# A minibinder for a Rhodospirillales CoA-binding domain

The target is a CoA-binding domain-containing protein from Rhodospirillales.

Target sequence: MVEFRHDPSVVPEDPNDKIAYPEEYLREILHDVFKVAVLGFHPDYESAAYVQRLKECDYHIIPVNPNLAGEMHVNEVVPASLFDIPSKFDMLQVFGGPEDAMFAAQGIAEHREKLGVKVLWLEPGTWNPEAARLAESAGVRVVMGLDAAEVAERLG

Starting binder sequence: SEELKKRAKRVFKQIVNRLEKYKEKLAEKIENGEELTPADLRRLRSKEEDLGMFLKIHYLYERYGKLAEKNFEGWLDYREKHGR

The two are predicted to dock like this:
């Protein structure tokens, strides 16, 4: 399998610009994950519909939000932080902006072994090539700029 | 409440029935010599997690009563809305 590396010089002015990923890279990722922790979830945000669609592809979704801690969302009791998840998880899905991508990548670089995370998925708008490079250097596979629910519905 | 208990029983039965039917589907694939795919296994895990979640939330409701009731009811609302 050819390892895909996104071009760090591509910093789109339009957050909908996409990196061309080999289909087999995306398929292997989505076949290799089950537990998905989510940053940037709130039931009133547009991201909630995308997260529900991914849940309907039979992934175990764990929305993480300190302001929602202890509430029930997407078939799960929301933990306050990634470290409050009682088990390791496979993928970290991030909604937000470039700073949210960097926050997630730094957490992975520092804590990957404890969290068990294998994949960082940066949703459209959560675009940060430097964050993607940081996560990859920590041994985590990265997808940036794609709708995980759409890819799972097509390839899962 | 008695209405909440009726709702819980119905959701529990749906979860168990879907899990059992899915196991039968996988058993047929095996008998037919078909390979189980990563998606097949993920779907099984998802249905098993639904049962685990019910048992966890039901245990919390039994232990904490009114303090856990909103989460139990909210979870039942979710399940009923999404047909799962």
């Amino acid at each position: 399998m050819v390892e895909f590396r996104h071009d760090p010089s591509v910093v789109p002015e339009d957050p909908n610009d996409k990196i061309a990923y080999p289909e087999e890279y995306l398929r292997e990722i989505l076949h290799d994950v089950f537990k998905v922790a989510v940053l940037g979830f709130h039931p009133d945000y547009e991201s909630a519909a995308y997260v529900q669609r991914l849940k309907e592809c039979d992934y175990h979704i764990i929305p993480v939000n300190p302001n929602l801690a202890g509430e029930m969302h997407v078939n799960e009791v929301v933990p306050a932080s990634l470290f409050d998840i009682p088990s390791k998880f496979d993928m970290l899905q991030v909604f937000g902006g470039p700073e949210d991508a960097m926050f997630a990548a730094q957490g992975i670089a520092e804590h990957r072994e404890k969290l068990g995370v294998k994949v960082l998925w940066l949703e459209p708008g959560t675009w940060n090539p430097e964050a993607a490079r940081l996560a990859e250097s920590a041994g985590v596979r990265v997808v940036m700029g794609l709708d995980a629910a759409e890819v799972a519905e097509r390839l899962g | 409440s008695e209405e909440l208990k009726k709702r819980a029983k119905r959701v529990f039965k749906q979860i168990v029935n879907r899990l059992e039917k899915y196991k039968e589907k996988l058993a047929e694939k095996i008998e037919n010599g078909e390979e189980l795919t990563p998606a097949d296994l993920r779907r099984l895990r998802s249905k098993e997690e639904d049962l685990g979640m019910f048992l966890k939330i039901h245990y919390l409701y039994e232990r904490y009563g009114k303090l856990a009731e909103k989460n139990f009811e909210g979870w039942l609302d979710y399940r009923e809305k999404h047909g799962r």

All structures and changes in binding described here are computed predictions, and none has been checked by experiment.

## Binder helices 2 and 3 around target F34, Q52 and D58

R45K+R79L is expected to reduce affinity sharply relative to the starting binder, which remains the baseline. Binder R45, in helix 2, rests against target F34, while R79, in helix 3, only grazes target N75. Lysine keeps the charge but lacks arginine's flat guanidinium group, which suits an aromatic neighbor. The mutant cannot be placed reliably on the target, so the cause is uncertain.

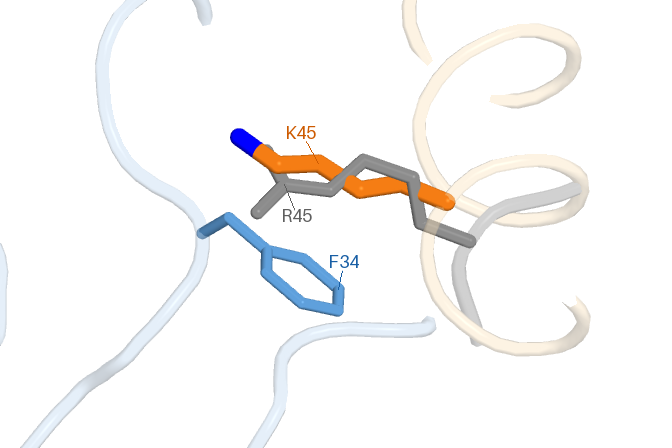
R45K beside target F34, with the old side chain in gray, the new one in orange and the target in blue. These views use one predicted model apiece and draw its polar contacts as dashes; the discussion ignores those that don't recur across predictions.

With P38A+R45G, computed binding goes down steeply. Alanine preserves the contact that proline makes with target H31, but glycine leaves target F34 almost untouched. Lost cover over the ring and a more flexible helix 2 are plausible costs, although neither mutation is tested alone.

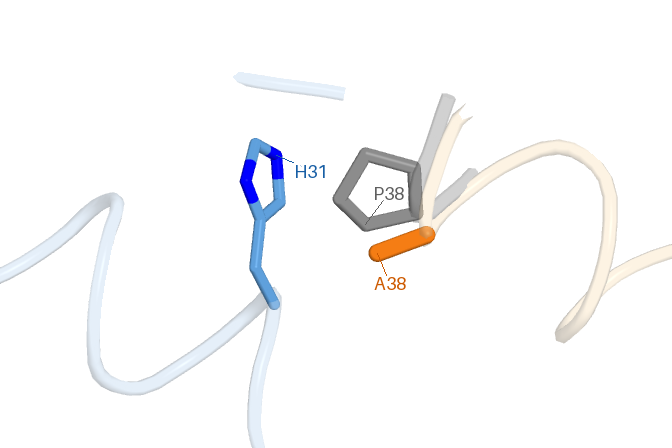
P38A next to target H31.

Predicted binding is much weaker for R45I+H82N. Isoleucine still meets target F34, now joined by binder L41, but the shorter N82 gives up histidine's hydrogen bond to target Q52. Binder R43 and R84 also lose their salt bridges to target D58, suggesting that the damage spreads beyond the mutated sites.

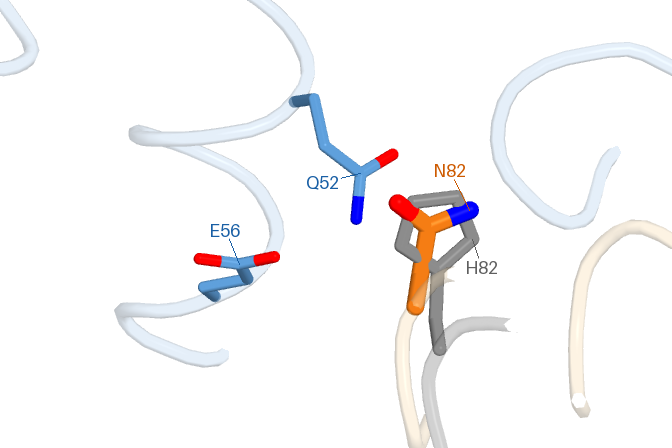
H82N with target Q52 and E56.

R42A+W75Y is computed to be strongly unfavorable. In the baseline, binder R42 lies against target F34, D58 and Y59 and hydrogen-bonds to the backbone of C57. Binder W75 touches target M72 and hydrogen-bonds to N75. Alanine cannot span arginine's site, but without a dependable model of the complex, tyrosine's part is unknown.

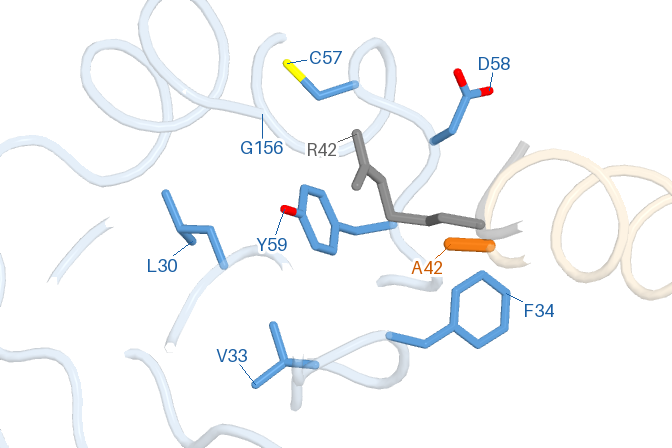
R42A overlaid on the baseline pose, near target F34, C57, D58 and Y59.

R45E+R84L is expected to hurt considerably. Glutamate stays in contact with target F34, whereas leucine at the binder's tail forfeits the salt bridge to target D58 and finds no lasting partner. Both mutations make the binder more negative, which may sit poorly with that aspartate.

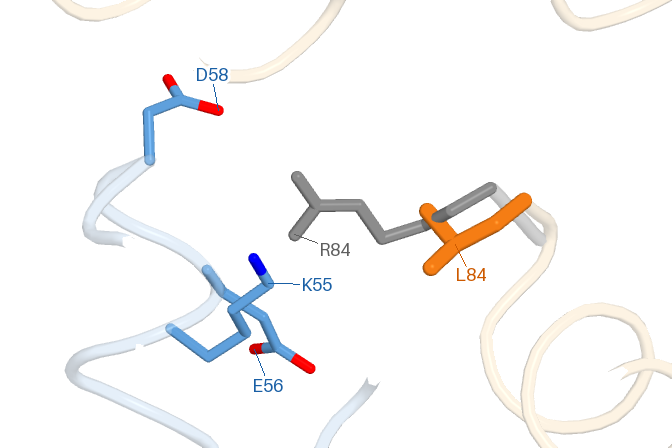
R84L near target K55, E56 and D58.

For P38Q+R42I, predicted binding is far weaker, and no trustworthy bound arrangement emerges. The original residues engage target H31 and the patch around F34. A branched isoleucine side chain has neither arginine's reach nor a donor for the target C57 backbone, though glutamine may share the blame.

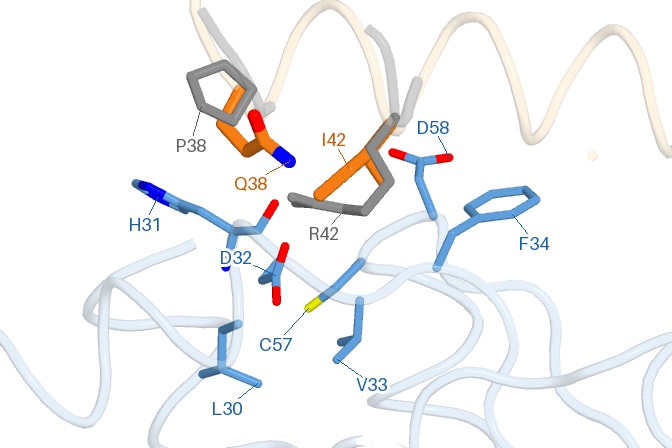
P38Q+R42I superimposed on the baseline pose, near target H31, F34, C57 and D58.

Computed binding drops markedly with R42H+S46M. Both original residues lean on target D58. Histidine shortens one side chain while methionine adds bulk a turn away, which could spoil the fit, but the mutant's position is too uncertain to tell.

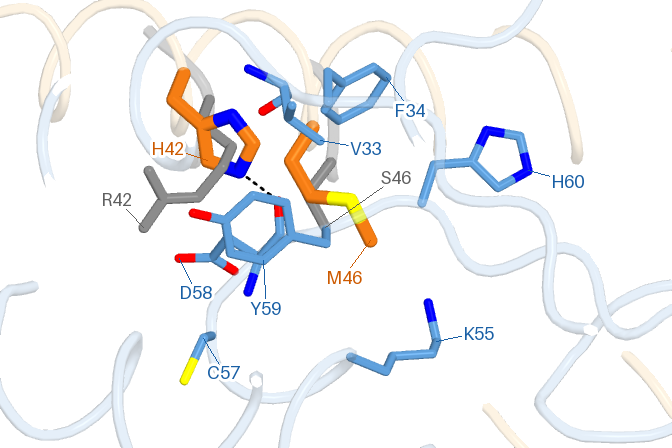
R42H+S46M with target F34, C57, D58, Y59 and H60.

L76K+Y78F is expected to reduce affinity greatly. Binder L76 has no persistent target contact, whereas Y78 hydrogen-bonds to target Q52 and nestles against Q52, V74 and N75. Phenylalanine removes the hydroxyl, and lysine might disturb the binder's own packing. No reliable complex is available to separate these possibilities.

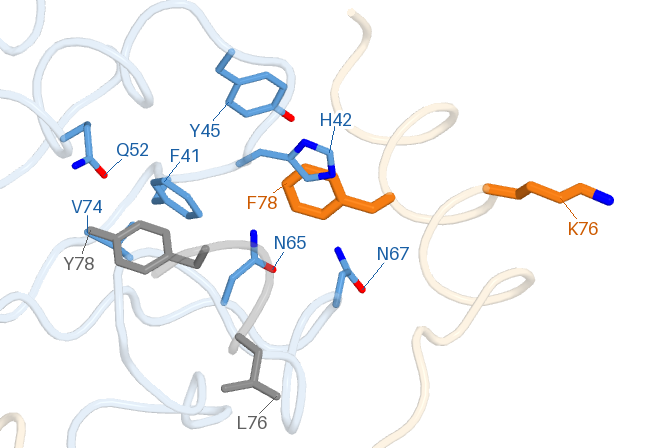
L76K+Y78F overlaid on the baseline pose, with target residues including Q52 and V74.

R42A+R84Y is computed to be highly unfavorable, and its binding mode is unresolved. It removes arginines that approach target D58 from helix 2 and from the tail. Neither replacement carries a charge, so poorer electrostatic matching is a reasonable inference.

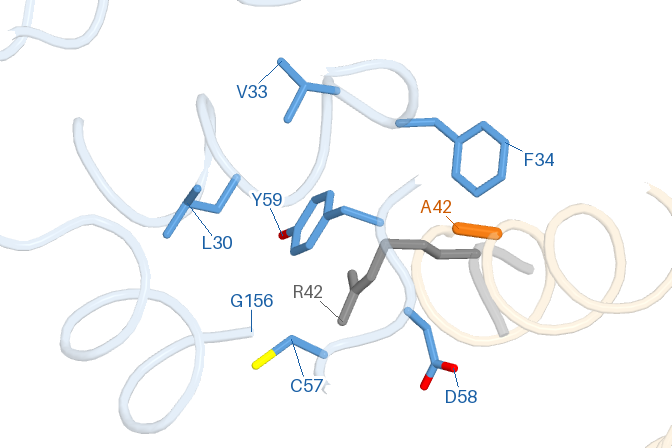
R42A placed on the baseline pose, among target V33, F34, C57, D58 and Y59.

E49D+Y78T makes predicted binding much weaker. Aspartate shortens a side chain that reaches target F34, and threonine removes the ring lying across target Q52, V74 and N75. Both may fall short of their partners, but the new contacts cannot be established.

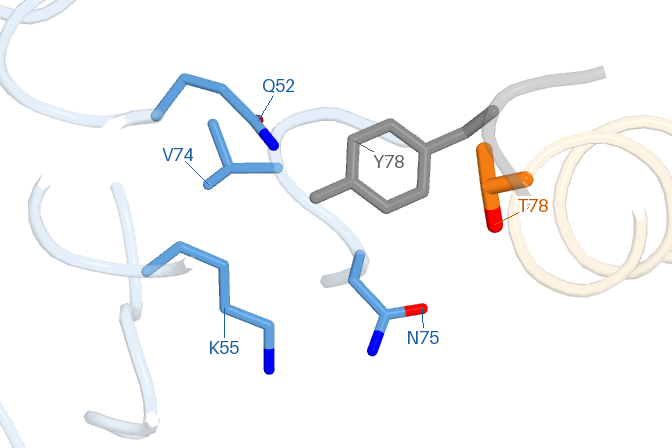
Y78T with target Q52, K55, V74 and N75.

R42L+N71I is expected to hurt badly, so the starting binder is still the baseline. Binder R42 and N71 hydrogen-bond to the target backbone at C57 and G70, respectively. Hydrocarbon side chains cannot do this, which may explain why the mutant has no well-defined placement.

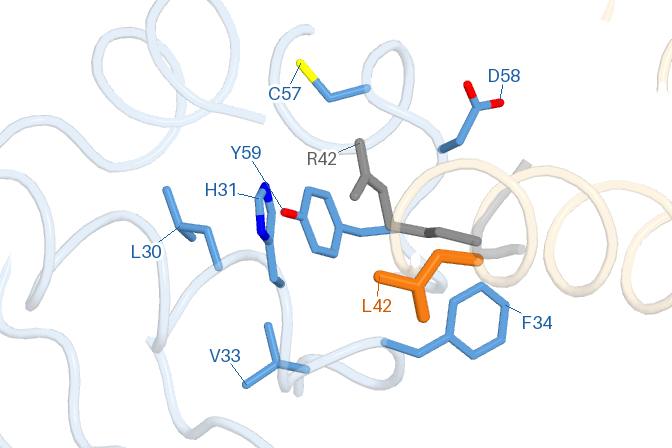
R42L overlaid on the baseline pose, beside target F34, C57, D58 and Y59.

## The target strand around M72

G74K+W75F is expected to enhance affinity, and it becomes the baseline. Where glycine makes no stable contact, binder K74 forms a salt bridge with target E71, lies along M72, and hydrogen-bonds to H73 and the M72 backbone. Binder F75 keeps tryptophan's contact with target M72 but loses its bond to N75. Binder N71 also gains contact with target E71 and a bond to the M72 backbone. Lysine's charged tip and hydrocarbon stem seem well matched to adjacent glutamate and methionine, although the smaller ring may contribute too.

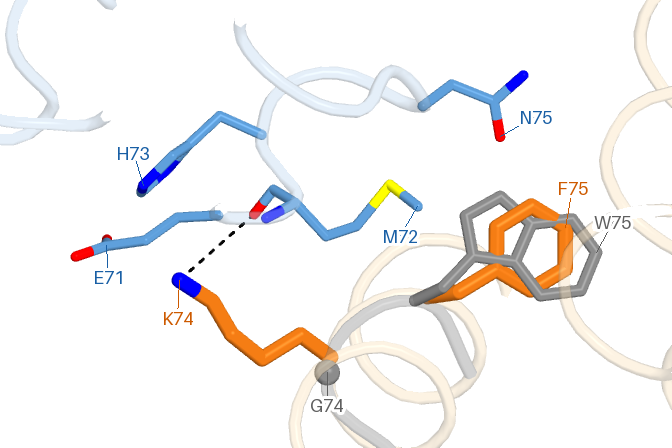
G74K+W75F against target E71, M72, H73 and N75.

On this baseline, M53N+N71F sends computed binding far down and is dropped. Binder N53 trades packing against target E76 for a bond to the N75 backbone. Binder F71 touches target M72 and V77 but cannot keep asparagine's bonds to the strand. New contacts appear with target F34, H60 and N75, yet binder K74 loses its salt bridge, D50 its bond to target N75, and Y78 its packing against target Q52. These losses apparently outweigh the gains.

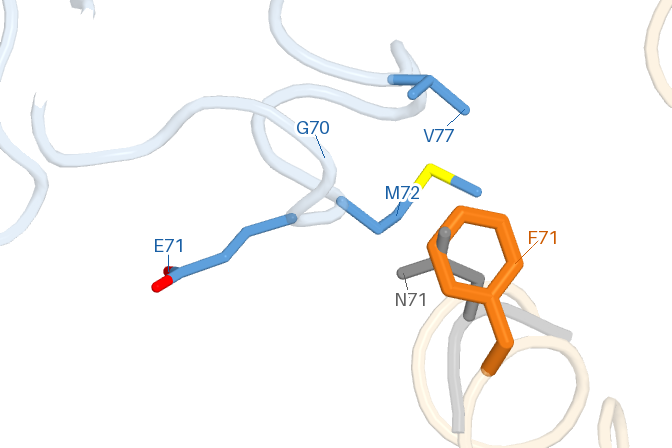
N71F with target G70, E71, M72 and V77.

N71K+F75L leaves predicted binding about the same, and the baseline stands. Both new side chains rest on target M72, while the bonds from binder position 71 to the target backbone disappear. Either those bonds are dispensable or leucine compensates for them. An aromatic ring at binder position 75 does not appear essential.

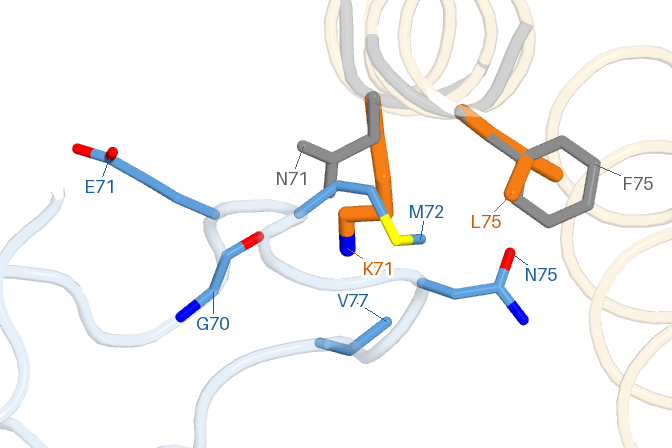
N71K+F75L near target G70, E71, M72, N75 and V77.

Predicted binding is much stronger with F75I+R79Q, which is carried forward as the baseline. Isoleucine maintains contact with target M72, and glutamine hydrogen-bonds to target N75, which arginine only brushes. Binder M53 now also reaches target M72, while binder S46 loses a hydrogen bond to target D58. The pair may divide the original tryptophan's work, with an aliphatic group for the methionine and an amide for the asparagine, but neither mutation can be credited alone.

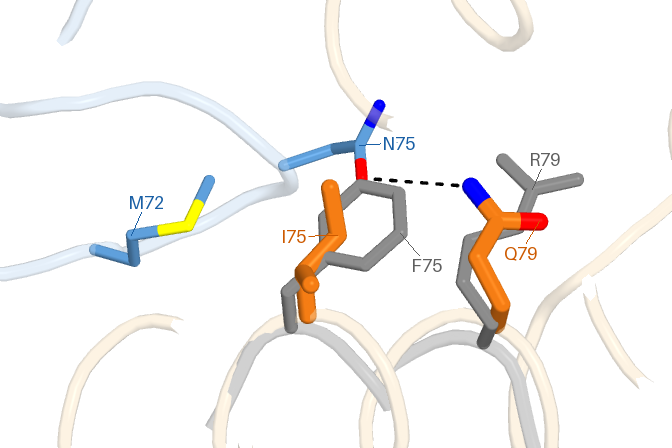
F75I+R79Q facing target M72 and N75.

## The patches at target F34 and Q52

E49A+Y78F is computed to be roughly neutral and is not kept. Alanine largely withdraws from target F34 and H60. Binder F78 loses tyrosine's contact with target Q52, hydrogen bond included, but retains V74 and N75 and picks up K55. The hydroxyl thus seems optional here, which casts suspicion on L76K in the earlier pairing, although the baselines differ.

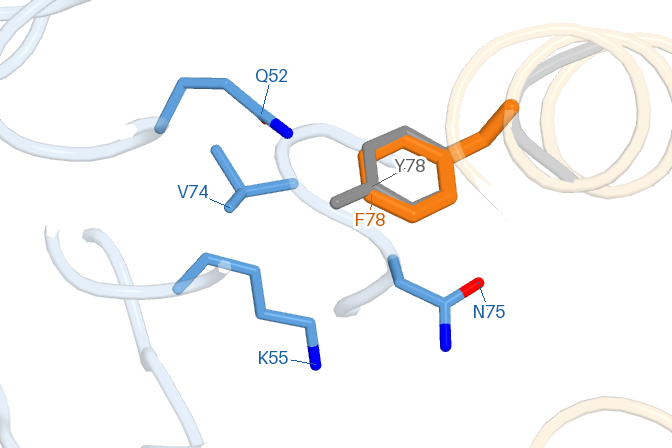
Y78F among target Q52, K55, V74 and N75.

## The interface as a whole

The best design of the series carries G74K+W75I+R79Q, and its predicted binding is much stronger than that of the starting binder.

Final binder sequence: SEELKKRAKRVFKQIVNRLEKYKEKLAEKIENGEELTPADLRRLRSKEEDLGMFLKIHYLYERYGKLAEKNFEKILDYQEKHGR

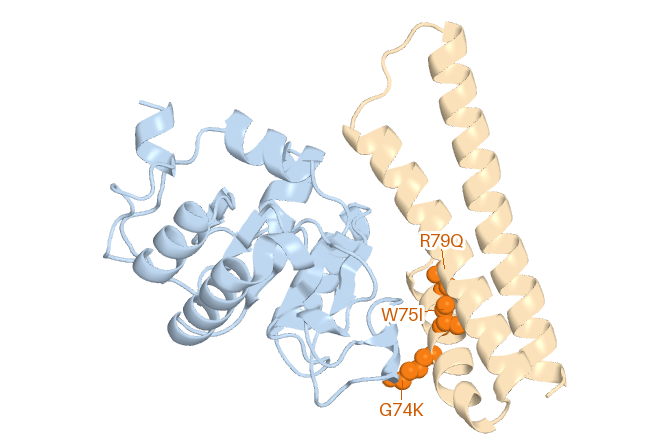
The final complex, with the target in pale blue, the binder in pale orange and the side chains of G74K+W75I+R79Q as orange spheres.

Around target F34 and D58, the predictions favor long, positive binder side chains: R42 reaching the target C57 backbone, R45 against the aromatic ring and R84 paired with the aspartate. Every mutant that replaces one of these has far weaker computed binding, though each also carries another mutation.

Along the target strand, they favor nonpolar cover for M72 from binder M53, I57 and I75, bordered by polar partners: binder K74 for target E71, and binder D50 and Q79 for target N75. Binder position 78 appears to need an aromatic ring more than a hydroxyl, with binder H82 nearby to bond to target Q52.

With the same caution about paired mutations, the predictions argue against removing positive charge near target D58, placing a hydrophobic residue at binder position 71, shrinking position 78, or introducing lysine in place of binder L76.